Shaping a nanobody against pseudoazurin

Our target is pseudoazurin from Pseudomonadota: MVFSPMVVHINPGDSVHFVATDKGHGIAQIDGMLPKGATPIAGADNVDHTIKFTKQGVYGYQCIAHYGMGMVGLIVVGKPVNEAEAKQAMNSAPFFAKNRLEKAFAQLNK

Our starting nanobody, numbered sequentially along its chain rather than by an antibody scheme: QVQLQESGGGLVQAGGSLRLSCAASGTISRFSVVGWYRQAPGKERELVAGINSGYKTHYADSVKSRFTISRDNAKNTVYLQMNSLKPEDTAVYYCAAELEDDPDILYWGQGTQVTVSS

Here is the predicted structure of the unmutated complex.
């Protein structure tokens, strides 16, 4: 159970199309992993979503049903201006999710 | 195919100890993250303990200081030492693992019953 790709880099004004390839996977914002003033990520089960991103920074998102099992992803819009705050919010994540998020944040520093 | 096999469950009196084992077969890949979940009747499955490739550990608050997770990478095996068992520890215990060579899949064992009598 993973988002693919787990880390996506886009420019401000770009959109991400979330494809519902399996049943039971709604998406939601991970608390504290979004830029100030940004709209939280949300999407219902079993439906494709296209979401436009305008605020720069790191957006961490989850599968509503499978967050405790580590189903997470990052969208990086332009510069990761909130990276330090997002990393701190990761400390409250479930163990499997936290480990995947650590790997995802490591990709940002490349 | 990759399979996870749990063992070491059983019936034990309160205050007793058990050691669970989980061995991976069908792969030479090491565990990236591996842990134990448990599910009691009528309850949701919960993470009990986990260990990653850097040997960082996590424990649910309800089992801290009583349970110890460890891993043996040469045997592709993870252990859960359960001490000072309580009746509320009664559950089916499942091993779950992500492998280094296949991070897209979370593998599950079939579970082993642990029953703690008062």
């Amino acid at each position: 159970m993973v988002f693919s790709p787990m880390v996506v880099h886009i420019n401000p004004g770009d959109s991400v199309h979330f494809v519902a390839t399996d049943k039971g996977h709604g998406i939601a914002q991970i608390d504290g992993m979004l830029p100030k003033g940004a709209t939280p990520i949300a999407g219902a089960d079993n439906v494709d979503h296209t979401i436009k991103f305008t605020k720069q920074g790191v957006y961490g998102y989850q599968c509503i049903a499978h967050y405790g099992m580590g189903m997470v992803g990052l969208i990086v819009v332009g510069k990761p201006v909130n990276e330090a705050e997002a990393k701190q919010a990761m400390n409250s994540a479930p163990f499997f999710a936290k480990n995947r998020l650590e790997k995802a944040f490591a990709q940002l520093n490349k | 195919q990759v399979q996870l096999q749990e063992s070491g469950g059983g019936l034990v009196q309160a205050g007793g100890s058990l050691r669970l084992s989980c061995a991976a077969s069908g792969t030479i890949s090491r565990f990236s993250v591996v842990g134990w979940y448990r599910q009691a009747p009528g309850k949701e499955r919960e993470l009990v303990a986990g260990i990653n490739s850097g040997y960082k550990t996590h424990y649910a608050d309800s089992v801290k200081s009583r349970f110890t997770i460890s891993r043996d990478n040469a045997k592709n095996t993870v252990y859960l030492q359960m001490n000072s068992l309580k009746p509320e520890d009664t559950a089916v215990y499942y091993c779950a693992a992500e492998l280094e060579d296949d991070p897209d899949i979370l593998y599950w064992g079939q579970g082993t019953q642990v029953t703690v009598s008062s």

All the structures and outcomes here are computational predictions, and none comes from an experiment.

We begin by mutating the nanobody's Asp104 to Gly, in CDR3. The starting design, our baseline, has no reliable placement on the target, so we cannot say what the aspartate touches. The predicted effect is neutral. The placement stays uncertain, so shedding this charge is evidently not enough to settle it.

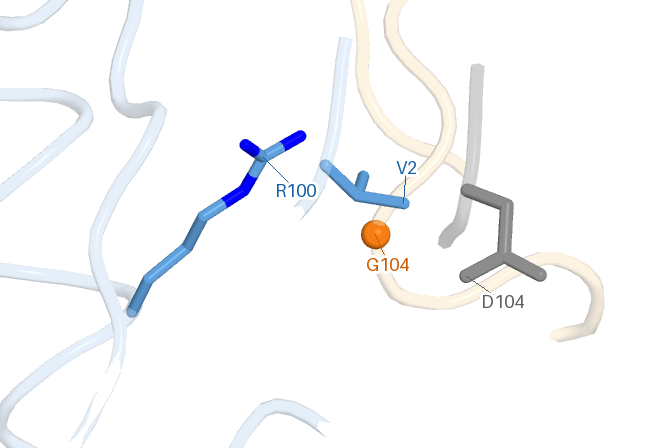
Asp104 to Gly near the target's Val2 and Arg100, with the old side chain in gray, the new one in orange and target residues in blue. Each close-up shows one of several predicted models, with close polar atoms joined by dashes; only those that persist from model to model count as bonds in the text.

Next comes Asn52 to His, in CDR2, again with no known contacts to start from. The predicted effect is negative. A small amide has become a polar ring, but with the complex still unresolved, we have no contacts to explain the loss.

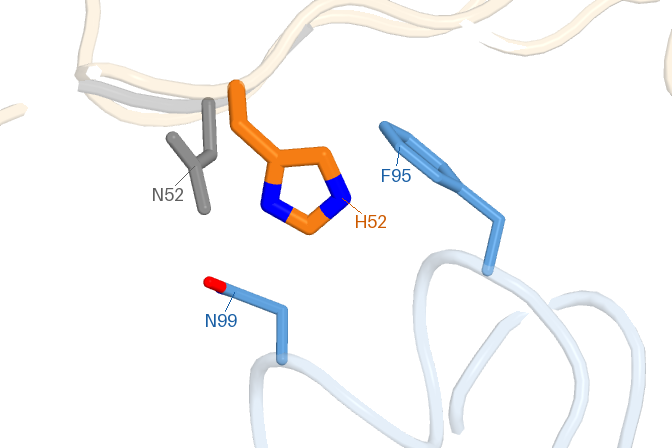
Asn52 to His, with the target's Phe95 and Asn99.

Now we pair Ser32 to Arg, in CDR1, with Asn52 to Leu. Neither original residue has an established partner. Together they have a negative predicted effect. No dependable arrangement emerges, and we cannot divide the blame between the added charge and the added hydrophobic group.

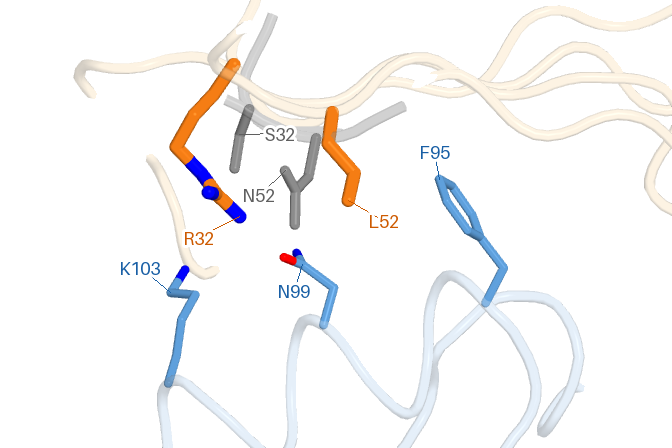
Ser32 to Arg and Asn52 to Leu, with the target's Phe95, Asn99 and Lys103.

What about Asn52 to Phe, on the same unplaced baseline? The predicted effect is negative, and the docking remains uncertain. Histidine and phenylalanine have each done worse than asparagine, which suggests that a ring, polar or not, suits this position poorly.

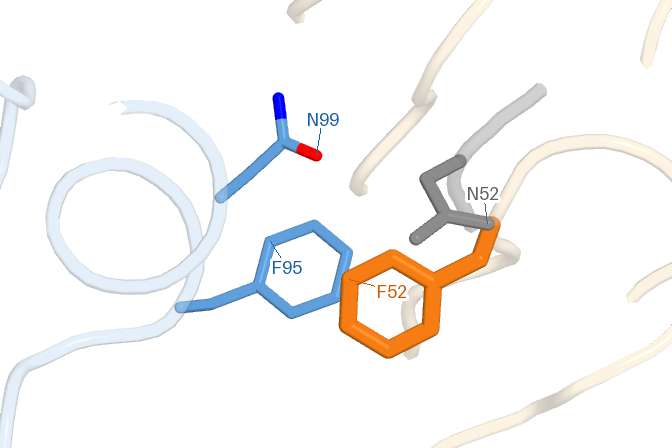
Asn52 to Phe, with the target's Phe95 and Asn99.

The next candidate combines Gly35 to Arg, in CDR1, with Leu106 to Phe, in CDR3, both without known contacts. Here the predicted effect is negative. Both mutations add bulk, but without a trustworthy complex we cannot tell which one matters.

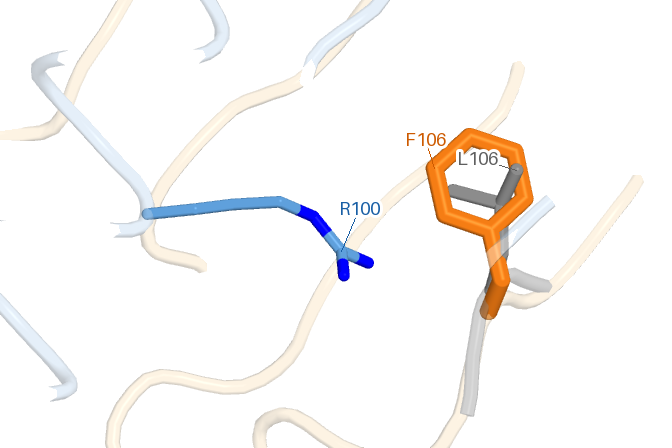
Leu106 to Phe near the target's Arg100, with the old binder superimposed on the new pose.

Within CDR3, we try Glu98 to Arg together with Asp104 to Glu. What the two original acids touch is unknown. The predicted effect comes out neutral. Reversing one charge and lengthening the other side chain leaves the nanobody without a clear site.

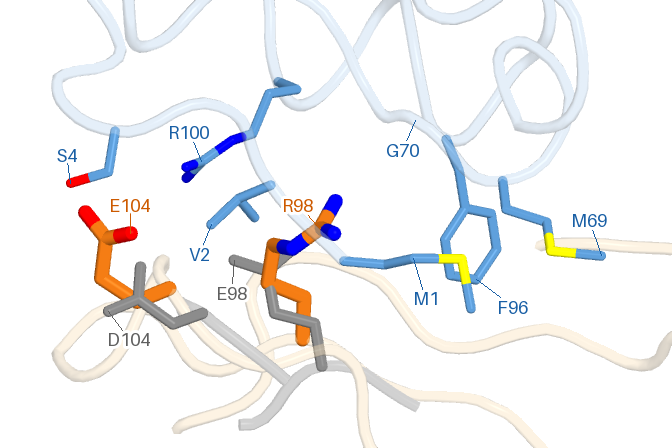
Glu98 to Arg and Asp104 to Glu, with target residues including Val2, Phe96 and Arg100.

At those same two positions, still without known partners, consider Glu98 to Val with Asp104 to Glu. The predicted effect is positive, and this pair becomes the baseline. We now have a credible complex. Val98 rests against Phe96 and Arg100 on a target helix, while Glu104 lies along the target's loop residue Met6 and hydrogen-bonds to its backbone.

The previous candidate also had Glu104, so valine rather than arginine at 98 makes the difference between them. A small hydrocarbon side chain probably suits the target's aromatic ring and the aliphatic stem of its arginine better than either charge does. Whether Glu104 is also needed remains untested.

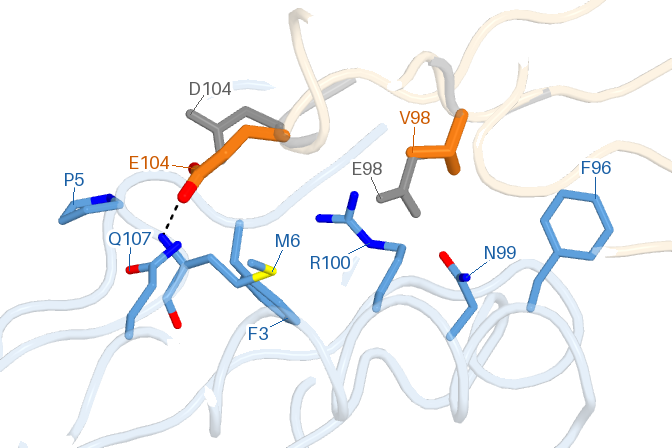
Glu98 to Val and Asp104 to Glu, with target residues including Met6, Phe96 and Arg100, and the old binder superimposed on the new pose.

We move to CDR2 for Gly50 to Leu. The glycine just grazes the target's Phe95. The predicted effect is strongly negative, and the nanobody loses its defined placement. That light contact may mean that the target's ring occupies the space a side chain would need.

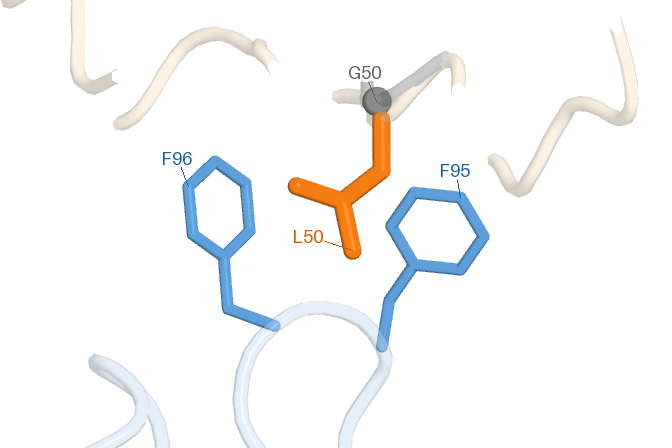
Gly50 to Leu near the target's Phe95 and Phe96, with the variant superimposed on the earlier pose.

Now take Val33 to Thr, in CDR1, with Gly50 to Arg. The valine nestles against the target's Phe95, Phe96 and Asn99, and the glycine brushes Phe95. We get a strongly negative predicted effect, with no reliable complex. Crowding at 50 would fit the leucine result, although putting a hydroxyl against two aromatic rings at 33 could also contribute.

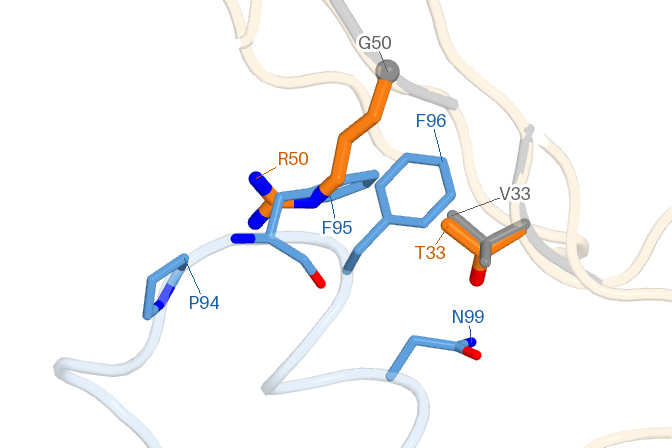
Val33 to Thr and Gly50 to Arg near the target's Phe95, Phe96 and Asn99, with the variant superimposed on the earlier pose.

Back in CDR3, we mutate Pro103 to Ile. The proline touches the target's Lys103, and its backbone hydrogen-bonds to the target's Arg100. This time the predicted effect is positive, so Ile103 joins the baseline. It keeps both interactions and also reaches the target's Ala104 and Gln107. The likely benefit is that a longer hydrophobic side chain covers more of the helix without sacrificing the backbone bond.

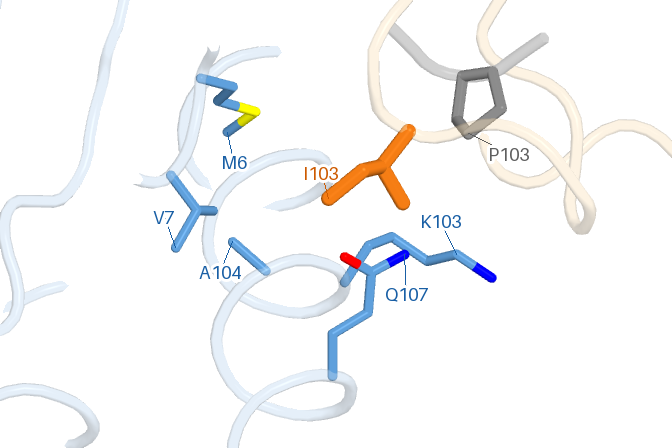
Pro103 to Ile, with target residues including Lys103, Ala104 and Gln107.

Our next pair is Val33 to Thr and Asn52 to Asp. Val33 sits against the target's Phe95, Phe96 and Asn99, and Asn52 leans on Phe95. The predicted effect is negative by a wide margin, and the placement becomes uncertain. Both mutations nearly preserve shape while increasing polarity, so this aromatic patch may resist burying a hydroxyl or a charge. We cannot separate the two.

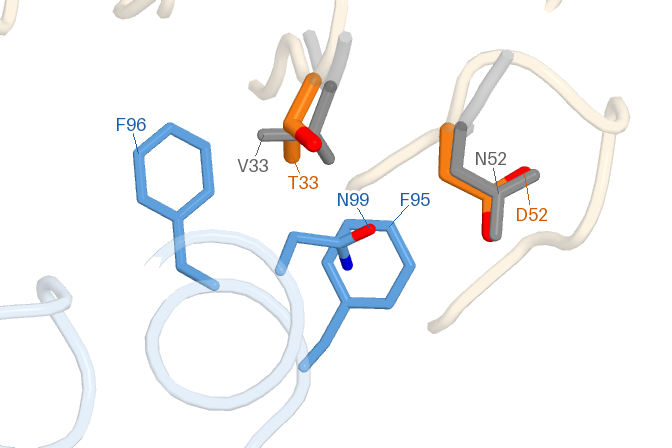
Val33 to Thr and Asn52 to Asp, with the target's Phe95, Phe96 and Asn99.

Starting from those same contacts, we try Val33 to Asn with Asn52 to Tyr. The predicted effect is sharply negative, and no dependable interface remains. A polar group at 33 and another ring at 52 are both plausible causes. Val33 has never been changed alone, so its importance is an inference.

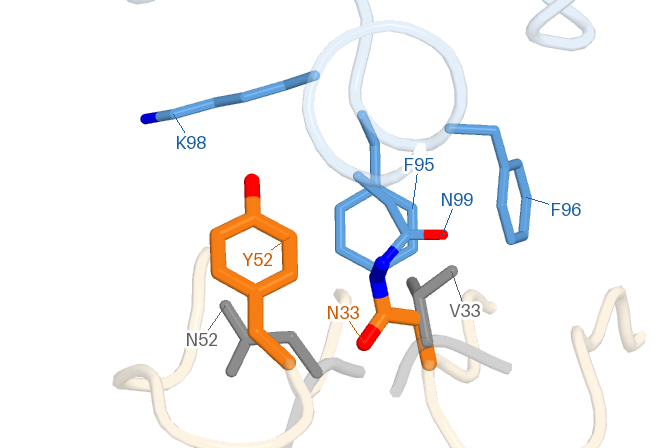
Val33 to Asn and Asn52 to Tyr, with the target's Phe95, Phe96, Lys98 and Asn99.

Further along CDR2 is Lys56 to Trp, where the lysine has only a glancing contact with the target's Phe95. The predicted effect is negative. Tryptophan makes no more contact than lysine did. Elsewhere, Asn52 gains a hydrogen bond to the target's Asn99, but Ser32 loses its backbone and side-chain bonds to that residue, and the nanobody's Glu100 loses its salt bridge to the target's Lys103. The bulky ring seems to shift the fit at the expense of these polar links.

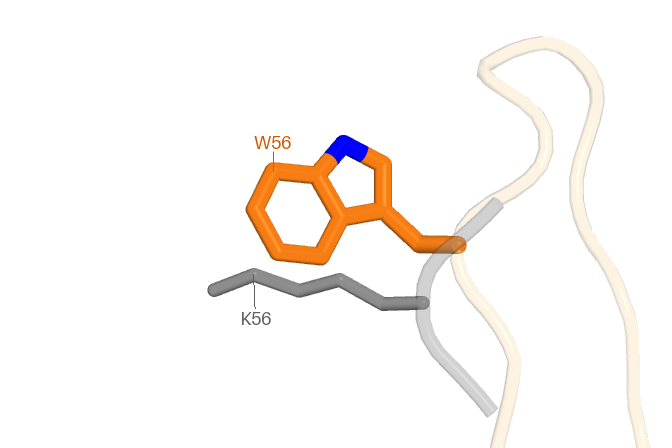
Lys56 to Trp, with no target residue close enough to be drawn.

Next is Leu106 to Ile, in CDR3, where leucine contacts the target's Phe96. Its predicted effect is positive, and we carry it forward. Isoleucine instead meets the target's Val2, Gly70 and Arg100, and Glu104 picks up a contact with the target's Pro5. The two side chains are isomers, so shape is the likely explanation: branching nearer the backbone seems to fit better between the target's helix and its neighboring loops.

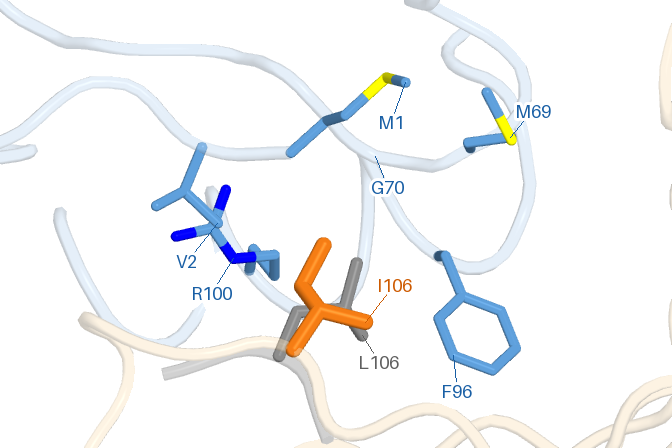
Leu106 to Ile, with target residues including Val2, Gly70, Phe96 and Arg100.

We return to CDR1 for Gly35 to Ser. The glycine lies at the edge of contact with the target's Phe96. Small as the mutation is, the predicted effect is strongly negative, and the nanobody no longer has a clear position. There may be no room for a side chain beside that ring, or the backbone may need glycine. Either would fit the earlier candidate containing Arg35.

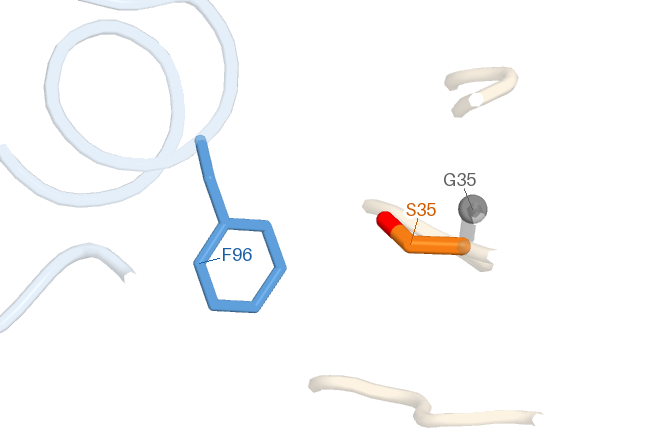
Gly35 to Ser, with the target's Phe96.

Now we combine Val34 to Gln, in CDR1, with His58 to Lys, in CDR2. The valine scarcely reaches the target's Phe96, and the histidine lies against its Phe95. The predicted effect is positive, making this the baseline. Gln34 stays marginal, Lys58 keeps the Phe95 contact, and the framework's Leu47 loses its contact with that ring. Lysine can lie favorably across an aromatic face, but the contacts do not explain the gain, and neither mutation can take the credit alone.

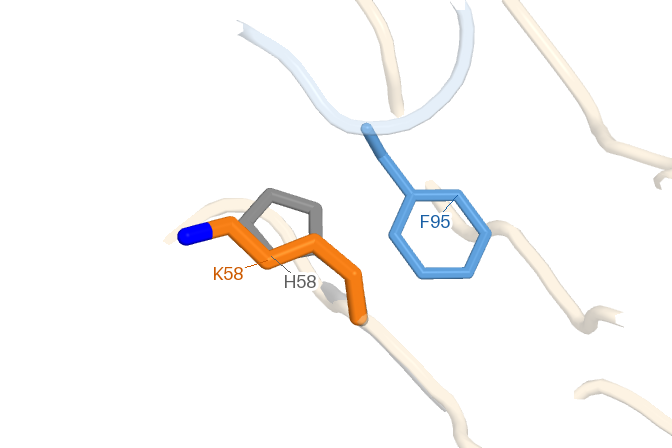
His58 to Lys, with the target's Phe95.

That candidate is our best overall, with a confidently modelled interface and a strongly positive predicted effect relative to the start. It carries Val34 to Gln, His58 to Lys, Glu98 to Val, Pro103 to Ile, Asp104 to Glu and Leu106 to Ile.

Here is its sequence: QVQLQESGGGLVQAGGSLRLSCAASGTISRFSVQGWYRQAPGKERELVAGINSGYKTKYADSVKSRFTISRDNAKNTVYLQMNSLKPEDTAVYYCAAVLEDDIEIIYWGQGTQVTVSS

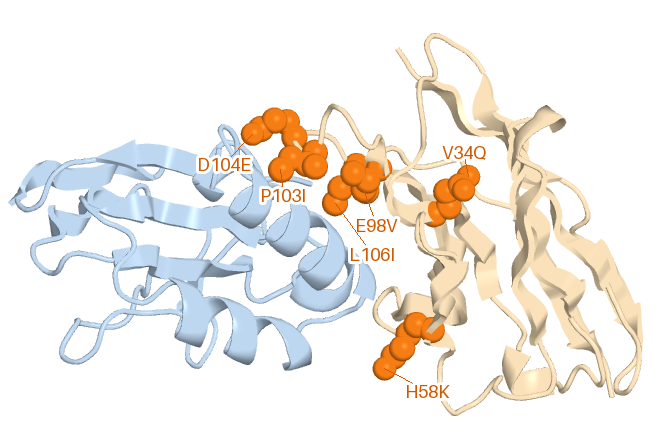
The final complex, with the target in pale blue, the nanobody in pale orange and side chains that differ from the start as orange spheres.

So what does pseudoazurin want from a binder? The predictions favor a close, largely hydrophobic fit around its Phe95 and Phe96. The nanobody's Val33 touches both rings, Asn52 and Lys58 flank Phe95, and Leu47, Ala96 and Val98 meet Phe96. The framework's Tyr37, Arg45 and Trp108 gather around the target's Met69, with Tyr37 also touching Phe96 and hydrogen-bonding to the backbone of the target's Gly68.

In CDR3, the predictions favor branched hydrocarbon side chains: valine at 98, isoleucine at 103 against the target's Met6, Lys103 and Ala104, and isoleucine at 106 against its Val2, Gly70 and Arg100. Polar links complete the modelled interface. Ser32 bonds to the target's Asn99, Glu100 pairs with its Lys103, Glu104 bonds to its Met6 backbone, and the backbone of Ile103 bonds to its Arg100.

The predictions argue against replacing the nanobody's glycines at 35 and 50, against rings at 52, a charge at 98 or tryptophan at 56, and, more tentatively, against polar residues at 33. Where a glycine only brushes one of this target's rings, they favor leaving that space free.